Substitutions in an antibody Fv against a TIR domain-containing protein

The target, a TIR domain-containing protein from Corynebacterium sp.: MTTTAYYSFHHKNDDHRVRLVHEIDTVTGQPLLEKQEWDRVKAGGNRAVKEWVDEKMSASDVVIVLVGGESAGRHWVGHEIEQAWEDGIPLLGVRIHGLAGAEGEVGEEGEDPFGRVDGVHGVPLFDPTQRDEHGEIDSAATLATLRERLPEWAGQGVIGA

The starting Fv, with heavy and light chains each numbered sequentially: VH: QVQLVQSGAEVKKPGASVKVSCKASGYTFRSDPIHWVRQAPGQGLEWMGEISISIIYTNYNEKFKSRVTMTRDTSTSTVYMELSSLRSEDTAVYYCARESYSTDKFLWGQGTTVTVSS VL: DIQMTQSPSSLSASVGDRVTITCRASQGIASLLAWYQQKPGKAPKLLIYSASSLDTGVPSRFSGSGSGTDFTFTISSLQPEDIATYYCQQYYDDRLTFGQGTKLEIK

Computed backbone of the complex, before any changes:
Amino acid sequence: MTTTAYYSFHHKNDDHRVRLVHEIDTVTGQPLLEKQEWDRVKAGGNRAVKEWVDEKMSASDVVIVLVGGESAGRHWVGHEIEQAWEDGIPLLGVRIHGLAGAEGEVGEEGEDPFGRVDGVHGVPLFDPTQRDEHGEIDSAATLATLRERLPEWAGQGVIGA
Amino acid sequence: QVQLVQSGAEVKKPGASVKVSCKASGYTFRSDPIHWVRQAPGQGLEWMGEISISIIYTNYNEKFKSRVTMTRDTSTSTVYMELSSLRSEDTAVYYCARESYSTDKFLWGQGTTVTVSS
Amino acid sequence: DIQMTQSPSSLSASVGDRVTITCRASQGIASLLAWYQQKPGKAPKLLIYSASSLDTGVPSRFSGSGSGTDFTFTISSLQPEDIATYYCQQYYDDRLTFGQGTKLEIK
Repeated sequence: MTTTAYYSFHHKNDDHRVRLVHEIDTVTGQPLLEKQEWDRVKAGGNRAVKEWVDEKMSASDVVIVLVGGESAGRHWVGHEIEQAWEDGIPLLGVRIHGLAGAEGEVGEEGEDPFGRVDGVHGVPLFDPTQRDEHGEIDSAATLATLRERLPEWAGQGVIGA
Repeated sequence: QVQLVQSGAEVKKPGASVKVSCKASGYTFRSDPIHWVRQAPGQGLEWMGEISISIIYTNYNEKFKSRVTMTRDTSTSTVYMELSSLRSEDTAVYYCARESYSTDKFLWGQGTTVTVSS
Repeated sequence: DIQMTQSPSSLSASVGDRVTITCRASQGIASLLAWYQQKPGKAPKLLIYSASSLDTGVPSRFSGSGSGTDFTFTISSLQPEDIATYYCQQYYDDRLTFGQGTKLEIK
């Protein structure tokens, strides 16, 4: 029995980190569309994009916002939070800035995105970030922690009132 | 019935500020962008920026960024556009327009005439 | 910024004529283009969204076509009430840009 999740994230900024999360097989994420596939969906306008998102969210057990450095400021992430909340789909966040980016780099901790959406409250924001003896982010330990804890965290989403 | 109702006409002197309101009613996803667009007499349409009612989010056209402030009141579903340091070339009709991500349709307010004269 | 170039800037036609207005985007915008009719003293009225979809209540003589960068708006049989200025508008990116408008007169 595998939890299904809709992952909400910033496409440009967090692509590599999101793929690391998506490879965790104890939680099944929505398909990550290749650029060509996404371009086909986008050809039908914002309506077609929203229909795709709505379909994947409604088929999921939980919406998980993957929080990077800029996730809180993105309009589409806020729109997805509002939809999950109003549709009563369990909602939570997971910080991913401690995962290695495409060039091995760590990101900066972003703002809590849930506080930017009117009426949304009490949403847990889990942080798998691990640090070494010198206080530096340890991306390998961060990923290991995320892999271990994600199935547990996925069961702790909050439903909107 | 979905509606955007704007505040009434304004007459201002150069150097003053104006604040135009746009009250939204009759739709469920308040996160959709509300755009502000102006039209000077005999001219085309010029985008000034966008704001959301339910999300803390604004996006301004660089041309106006130093003089424009957009705010919202979530309890009344009202957005505001304030333009400061007014010049005669700011004389225009100011429109709010909601972009529906669900339908790809735009719904326009009735417009607010702002006249800047010395 | 995505620039929208609209042609012609003005147009005079007789009742019953076929009228064509074009709009070209400076980069690909998929089908995220709208057409508006504006009469003096009124807000723009949406006619067509998603390049080719008619808004509710818009007469079937109005149509739109195109995708990518090249778009066309057509009135199949011009009527007296179609006197107006017409605008295209893109909504592909995180801002809106408009064509400069086409003033349509009947003669």

All structures and binding changes here are computed rather than measured, with each outcome reflecting how a structure prediction model rates the mutant's interface.

1. What does heavy p.Asp32Ala do to the starting design, the first parent? Prediction: It is expected to hurt greatly, so the parent stays. In CDR-H1, Asp32 only grazes target His75 and His79, and alanine grazes just His75. Although heavy Phe29 gains contact with target Lys50, heavy Arg30 loses its salt bridge to target Asp118, and heavy Ser31 and Tyr101 lose hydrogen bonds to target His75. The aspartate may serve mainly to position its neighbours.

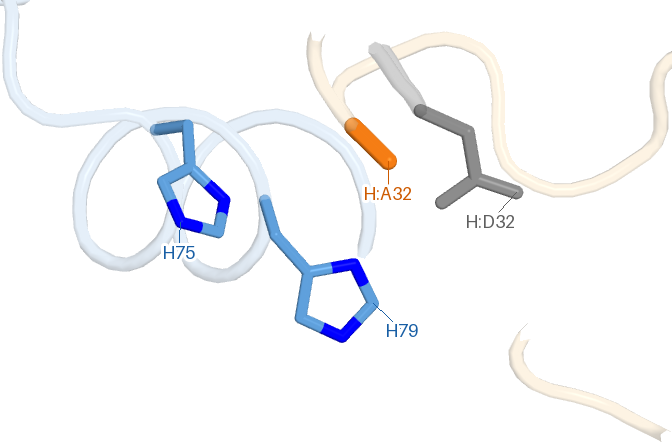
Heavy p.Asp32Ala, with the old side chain in gray, the new one in orange, and target His75 and His79 in blue. Throughout, dashed lines are the polar contacts of just the one model drawn; the description keeps to bonds found in a majority of the models.

2. How does heavy p.Phe29Ser/p.Thr58Glu/p.Glu99Asp compare with the parent? Prediction: This mutant is expected to be a stronger binder and becomes the parent. In CDR-H1, the small Ser29 gives up phenylalanine's packing against target His79, while CDR-H2 position 58 makes no lasting contact either way. In CDR-H3, Glu99 hydrogen-bonds to target Asn46; the shorter Asp99 rests against it and bonds through its own backbone. Heavy Asp104 gains a salt bridge to target Arg47, though heavy Tyr101 loses its backbone bond there. No single substitution can be given the credit.

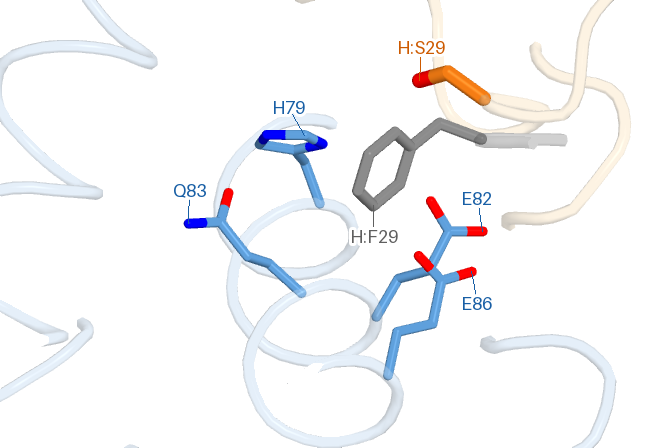
Heavy p.Phe29Ser with target His79, Glu82, Gln83 and Glu86.

3. What follows from heavy p.Arg30Tyr in CDR-H1? Prediction: The mutant is expected to be a much weaker binder and is dropped. Arg30 forms a salt bridge with target Asp118, whereas tyrosine merely brushes target Glu82. Heavy Asp99 also loses its contacts with target Asn46. A neutral ring probably cannot replace a positive charge beside this acidic patch.

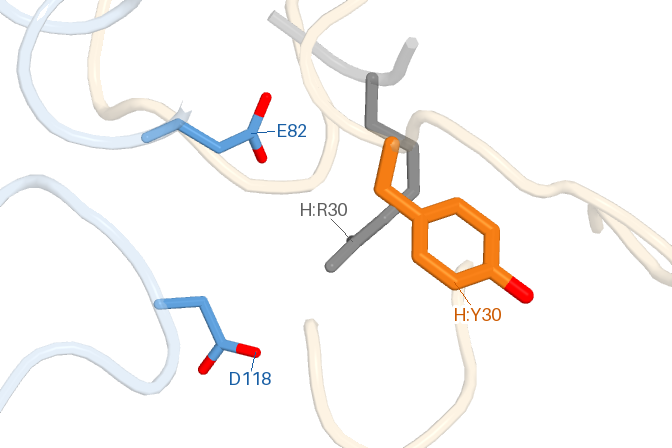
Heavy p.Arg30Tyr with target Glu82 and Asp118.

4. What happens when heavy p.Tyr57Glu/p.Ser100Lys is combined with light p.Leu32Ile? Prediction: The combination is expected to hurt severely, and the parent stays. In the parent, heavy Tyr57 lies against target Gly73, Arg74 and His75, heavy Ser100 skims target Asn46 and Arg47, and light Leu32 meets target Asp39, Lys42 and Ala43. The mutant cannot be placed reliably on the target, so there are no new contacts to interpret and no way to apportion the damage.

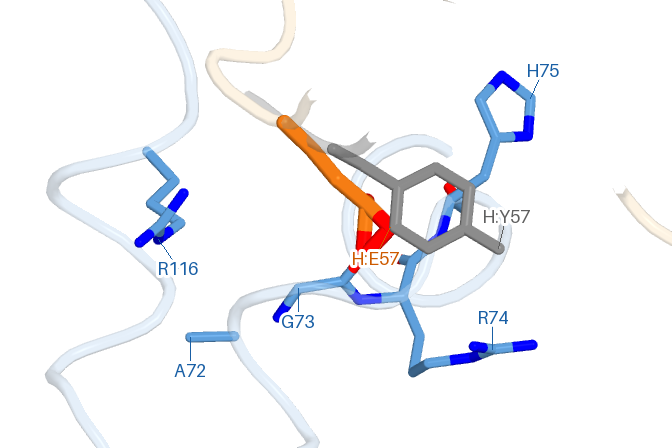
Heavy p.Tyr57Glu with target Gly73, Arg74, His75 and Arg116.

5. How does light p.Arg95Ser in CDR-L3 affect binding? Prediction: It is expected to help and is carried forward. Neither residue keeps steady contact with the target. Elsewhere, heavy Tyr101 and Asp104 gain hydrogen bonds to the backbone of target Arg47, and light Ala30 meets target Ala43, while heavy Tyr57 and Asp99 shed some contacts. Removing a bulky, charged side chain may let nearby loops settle differently, but no direct contact explains the gain.

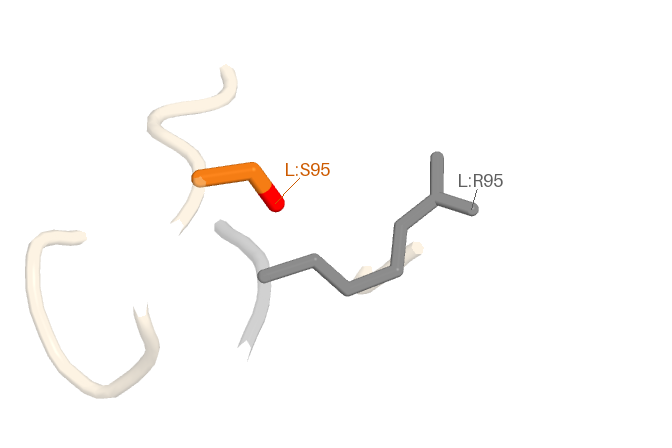
Light p.Arg95Ser, with no target residue near enough to draw.

6. What is the effect of heavy p.Pro33Asn in CDR-H1? Prediction: It is expected to hurt greatly and is not kept. Proline rests against target His75, and asparagine keeps that contact while adding a hydrogen bond. However, heavy Arg30 switches its salt bridge from target Asp118 to Glu86, and the backbone bonds from heavy Ser31 to target His75 and from heavy Ser54 to target Asp118 disappear. Proline's rigidity may support a loop shape worth more than the added bond.

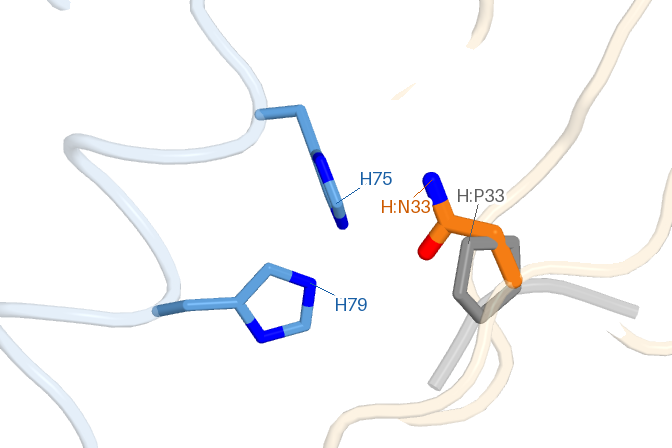
Heavy p.Pro33Asn with target His75 and His79.

7. How does heavy p.Ile55Met in CDR-H2 fare? Prediction: This mutant is expected to be a far weaker binder, so the parent stands. Isoleucine fits against target His75, Gly78 and His79; methionine trades His75 for Val117. The light chain gains contacts, but hydrogen bonds are lost from heavy Ser31 to target His75 and from heavy Tyr101 and Asp104 to target Arg47. A compact, branched side chain seems to suit this helical surface better than a long, flexible one.

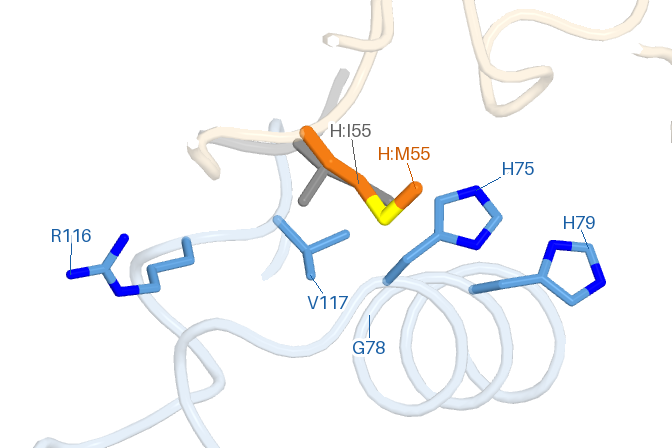
Heavy p.Ile55Met with target His75, Gly78, His79 and Val117.

8. What does heavy p.Asp99Asn do in CDR-H3? Prediction: Binding is expected to stay about the same, and the parent keeps Asp99. Aspartate and the similarly sized asparagine each hydrogen-bond to target Asn46. This suggests that the contact does not depend on a negative charge.

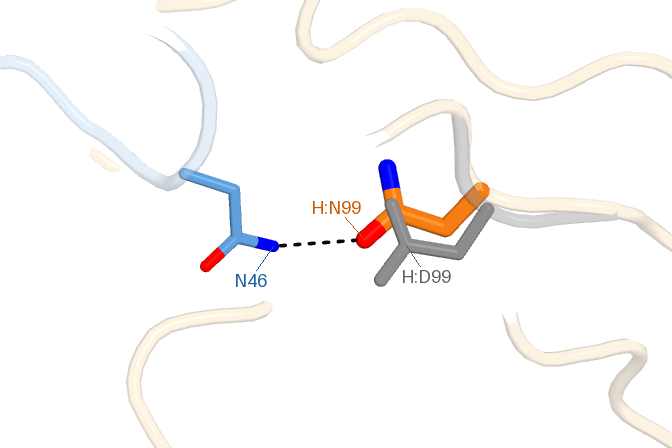
Heavy p.Asp99Asn with target Asn46.

9. What comes of heavy p.Ile56Pro in CDR-H2? Prediction: It is expected to hurt severely and is discarded. Ile56 lies against target Arg116 and uses its backbone to hydrogen-bond with that residue, including to its main chain. The mutant has no dependable modelled placement. Proline lacks an amide hydrogen and restricts backbone angles, so it plausibly disrupts this pairing.

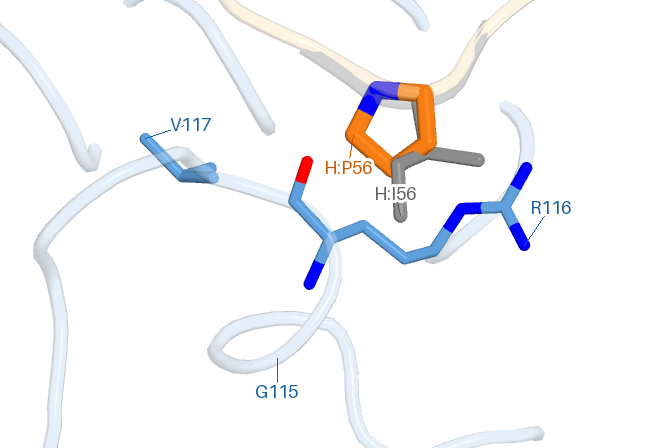
Heavy p.Ile56Pro laid onto the parent's pose, with target Gly115, Arg116 and Val117.

10. How does heavy p.Ser52Asn/p.Asp104Leu together with light p.Tyr92Asn compare? Prediction: The mutant is expected to be a much weaker binder, and none of it is kept. Heavy Asp104 in CDR-H3 sits against target Arg47 and bonds to its backbone, which a leucine side chain cannot do; Leu104 only skims target Gly45. Heavy position 52 grazes target His75 either way, while light Asn92 turns a faint contact with target Lys42 into a backbone hydrogen bond. The Fv shifts, and heavy Ser31 and Tyr101 lose bonds to target His75. Losing the aspartate is a plausible cause, but it is not tested alone.

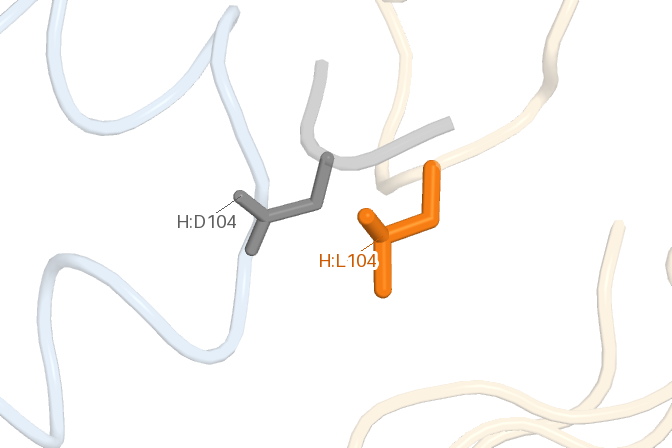
Heavy p.Asp104Leu, with the parent laid onto the mutant's pose and no target residue near enough to draw.

11. What does heavy p.Tyr57Arg do in CDR-H2? Prediction: It is expected to hurt greatly, leaving the parent in place. Tyrosine leans on target His75, and arginine reaches both His75 and Gly73. Light Tyr92 gains contacts with target Asp39 and Lys42, but heavy Ser31 loses its backbone bond to target His75. An aromatic ring may suit the histidine better, and a positive charge may sit poorly near target Arg74 and Arg116.

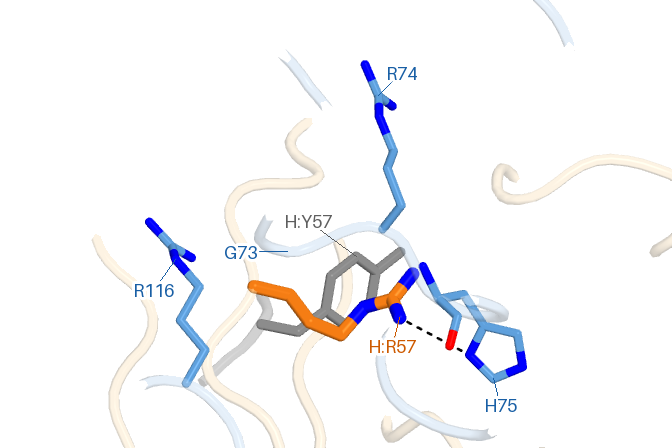
Heavy p.Tyr57Arg with target Gly73, Arg74, His75 and Arg116.

12. What follows from heavy p.Ser100Asp in CDR-H3? Prediction: This mutant is expected to be a stronger binder and becomes the parent. Neither serine nor aspartate makes lasting contact with the target, and heavy Tyr101 loses its packing against target His79, so the contacts do not explain the gain. The added negative charge might complement target Arg47 and Lys50 from a distance, or influence the loop's shape.

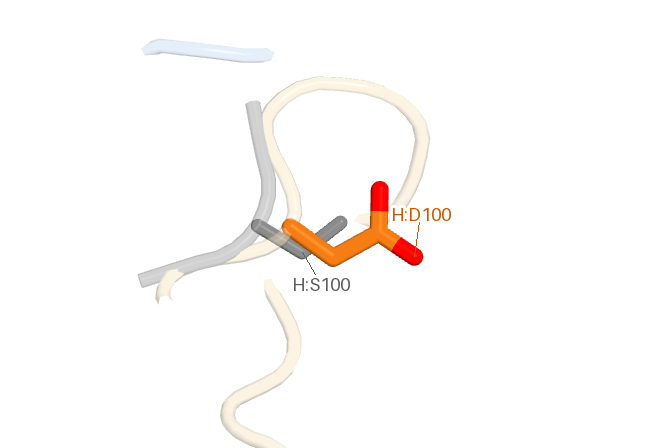
Heavy p.Ser100Asp, with no target residue near enough to draw.

13. How does light p.Leu33Val in CDR-L1 affect binding? Prediction: It is expected to be roughly neutral and is not carried forward. Neither side chain engages the target steadily, which may be why a smaller hydrophobic residue is tolerated.

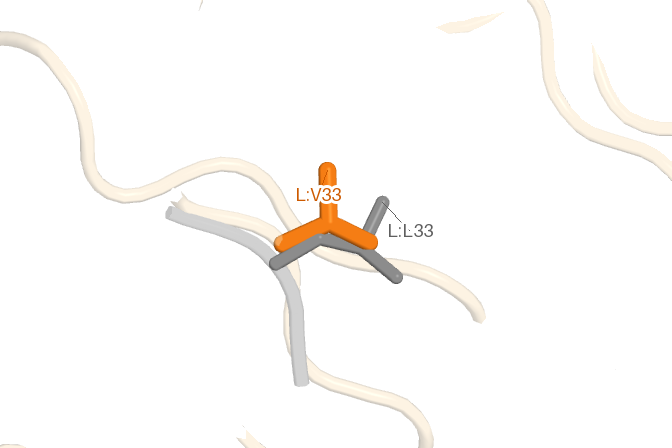
Light p.Leu33Val, with no target residue near enough to draw.

14. What is the effect of light p.Leu32Gly in the same loop? Prediction: It is expected to hurt, so leucine stays. Leu32 covers target Gly45, whereas glycine hardly reaches target Ala43. Light Ser31 gains a backbone bond with target Ala43 and light Tyr92 meets target Lys42, but these apparently do not make up for the lost nonpolar packing or a more flexible loop.

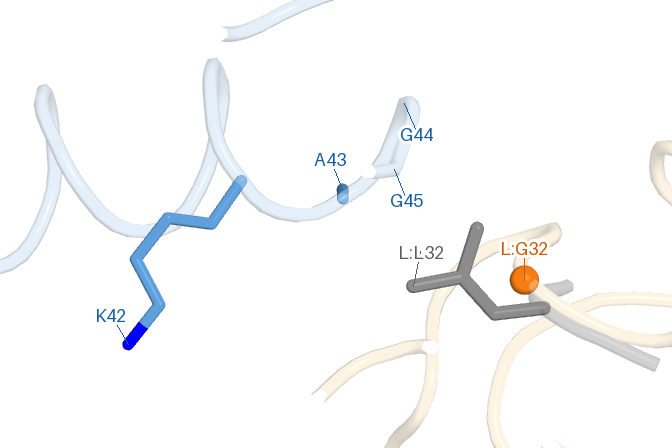
Light p.Leu32Gly with target Lys42, Ala43, Gly44 and Gly45.

15. How does heavy p.Tyr57Leu in CDR-H2 fare? Prediction: The mutant is expected to be a weaker binder and is set aside. Leucine, like tyrosine, rests on target His75. Light Asp94 gains a salt bridge to target Arg74 and heavy Asp104 adds contacts, but light Leu32 leaves target Gly45. Since leucine costs less than arginine, uncharged bulk seems to replace part of what the ring provides.

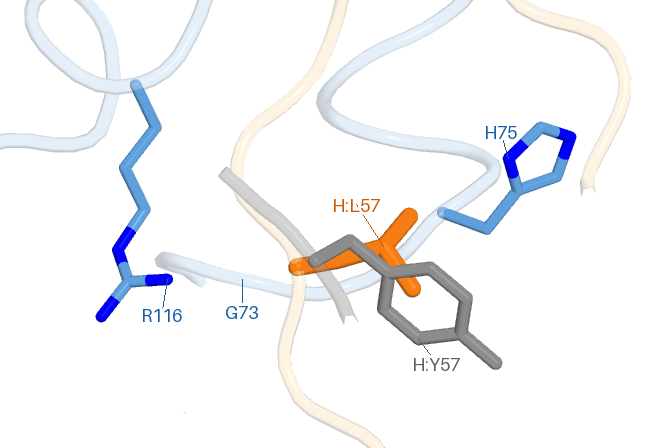
Heavy p.Tyr57Leu with target Gly73, His75 and Arg116.

16. What does heavy p.Ser54Tyr do in CDR-H2? Prediction: It is expected to hurt, and the parent is retained. Tyrosine keeps serine's backbone bond with target Asp118 and adds packing there, but loses the hydrogen bond to target Glu82. Heavy Arg30 gains a salt bridge to that glutamate, while heavy Pro33 comes away from target His75. Serine probably places a hydroxyl where the much longer tyrosine cannot.

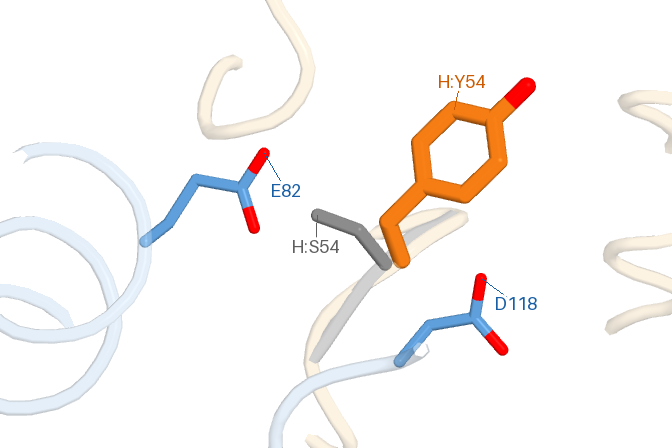
Heavy p.Ser54Tyr with target Glu82 and Asp118.

The best design overall is mutant 12, carrying heavy p.Phe29Ser/p.Thr58Glu/p.Glu99Asp/p.Ser100Asp and light p.Arg95Ser. It is expected to be a much stronger binder than the starting Fv, and its interface is predicted with confidence.

Its sequences: VH: QVQLVQSGAEVKKPGASVKVSCKASGYTSRSDPIHWVRQAPGQGLEWMGEISISIIYENYNEKFKSRVTMTRDTSTSTVYMELSSLRSEDTAVYYCARDDYSTDKFLWGQGTTVTVSS VL: DIQMTQSPSSLSASVGDRVTITCRASQGIASLLAWYQQKPGKAPKLLIYSASSLDTGVPSRFSGSGSGTDFTFTISSLQPEDIATYYCQQYYDDSLTFGQGTKLEIK

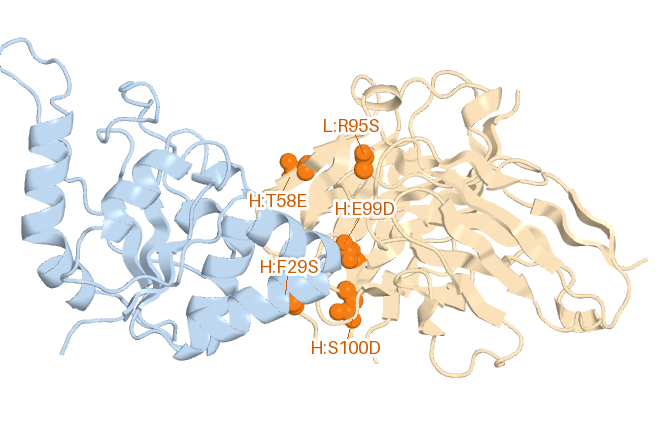
The whole final complex, with the target in pale blue, the Fv in pale orange, and side chains that differ from the start as orange spheres.

What does this target want from a binder? Along the target helix bearing His75, Gly78, His79 and Glu82, the predictions favor a close fit from the heavy chain: rigid Pro33, branched Ile55, aromatic Tyr57, and small hydrogen-bonding side chains at Ser31 and Ser54. Heavy Asp32 is favored too, despite its faint contact. The backbone bond from heavy Ser31 to target His75 disappears in several of the poorest mutants, so it appears worth protecting. Nearby, the predictions favor a positive heavy Arg30 facing target Asp118, and a backbone at heavy position 56 that can pair with target Arg116.

Around target Gly45, Asn46 and Arg47, the favored design offers nonpolar bulk at light Leu32 and a short polar side chain, aspartate or asparagine, at heavy position 99. Heavy Asp104 pairs with target Arg47, and heavy Tyr101 links this patch to target His75 and Trp76, though neither is varied alone. Away from direct contact, aspartate is favored at heavy position 100 and serine over arginine at light position 95.

The predictions argue against proline at heavy position 56, a large ring at heavy 54, a flexible methionine at heavy 55, and removing the charge at heavy 30, the ring at heavy 57 or the side chain at light 32. Mutants that gain new contacts while disturbing this network are often predicted to bind less well.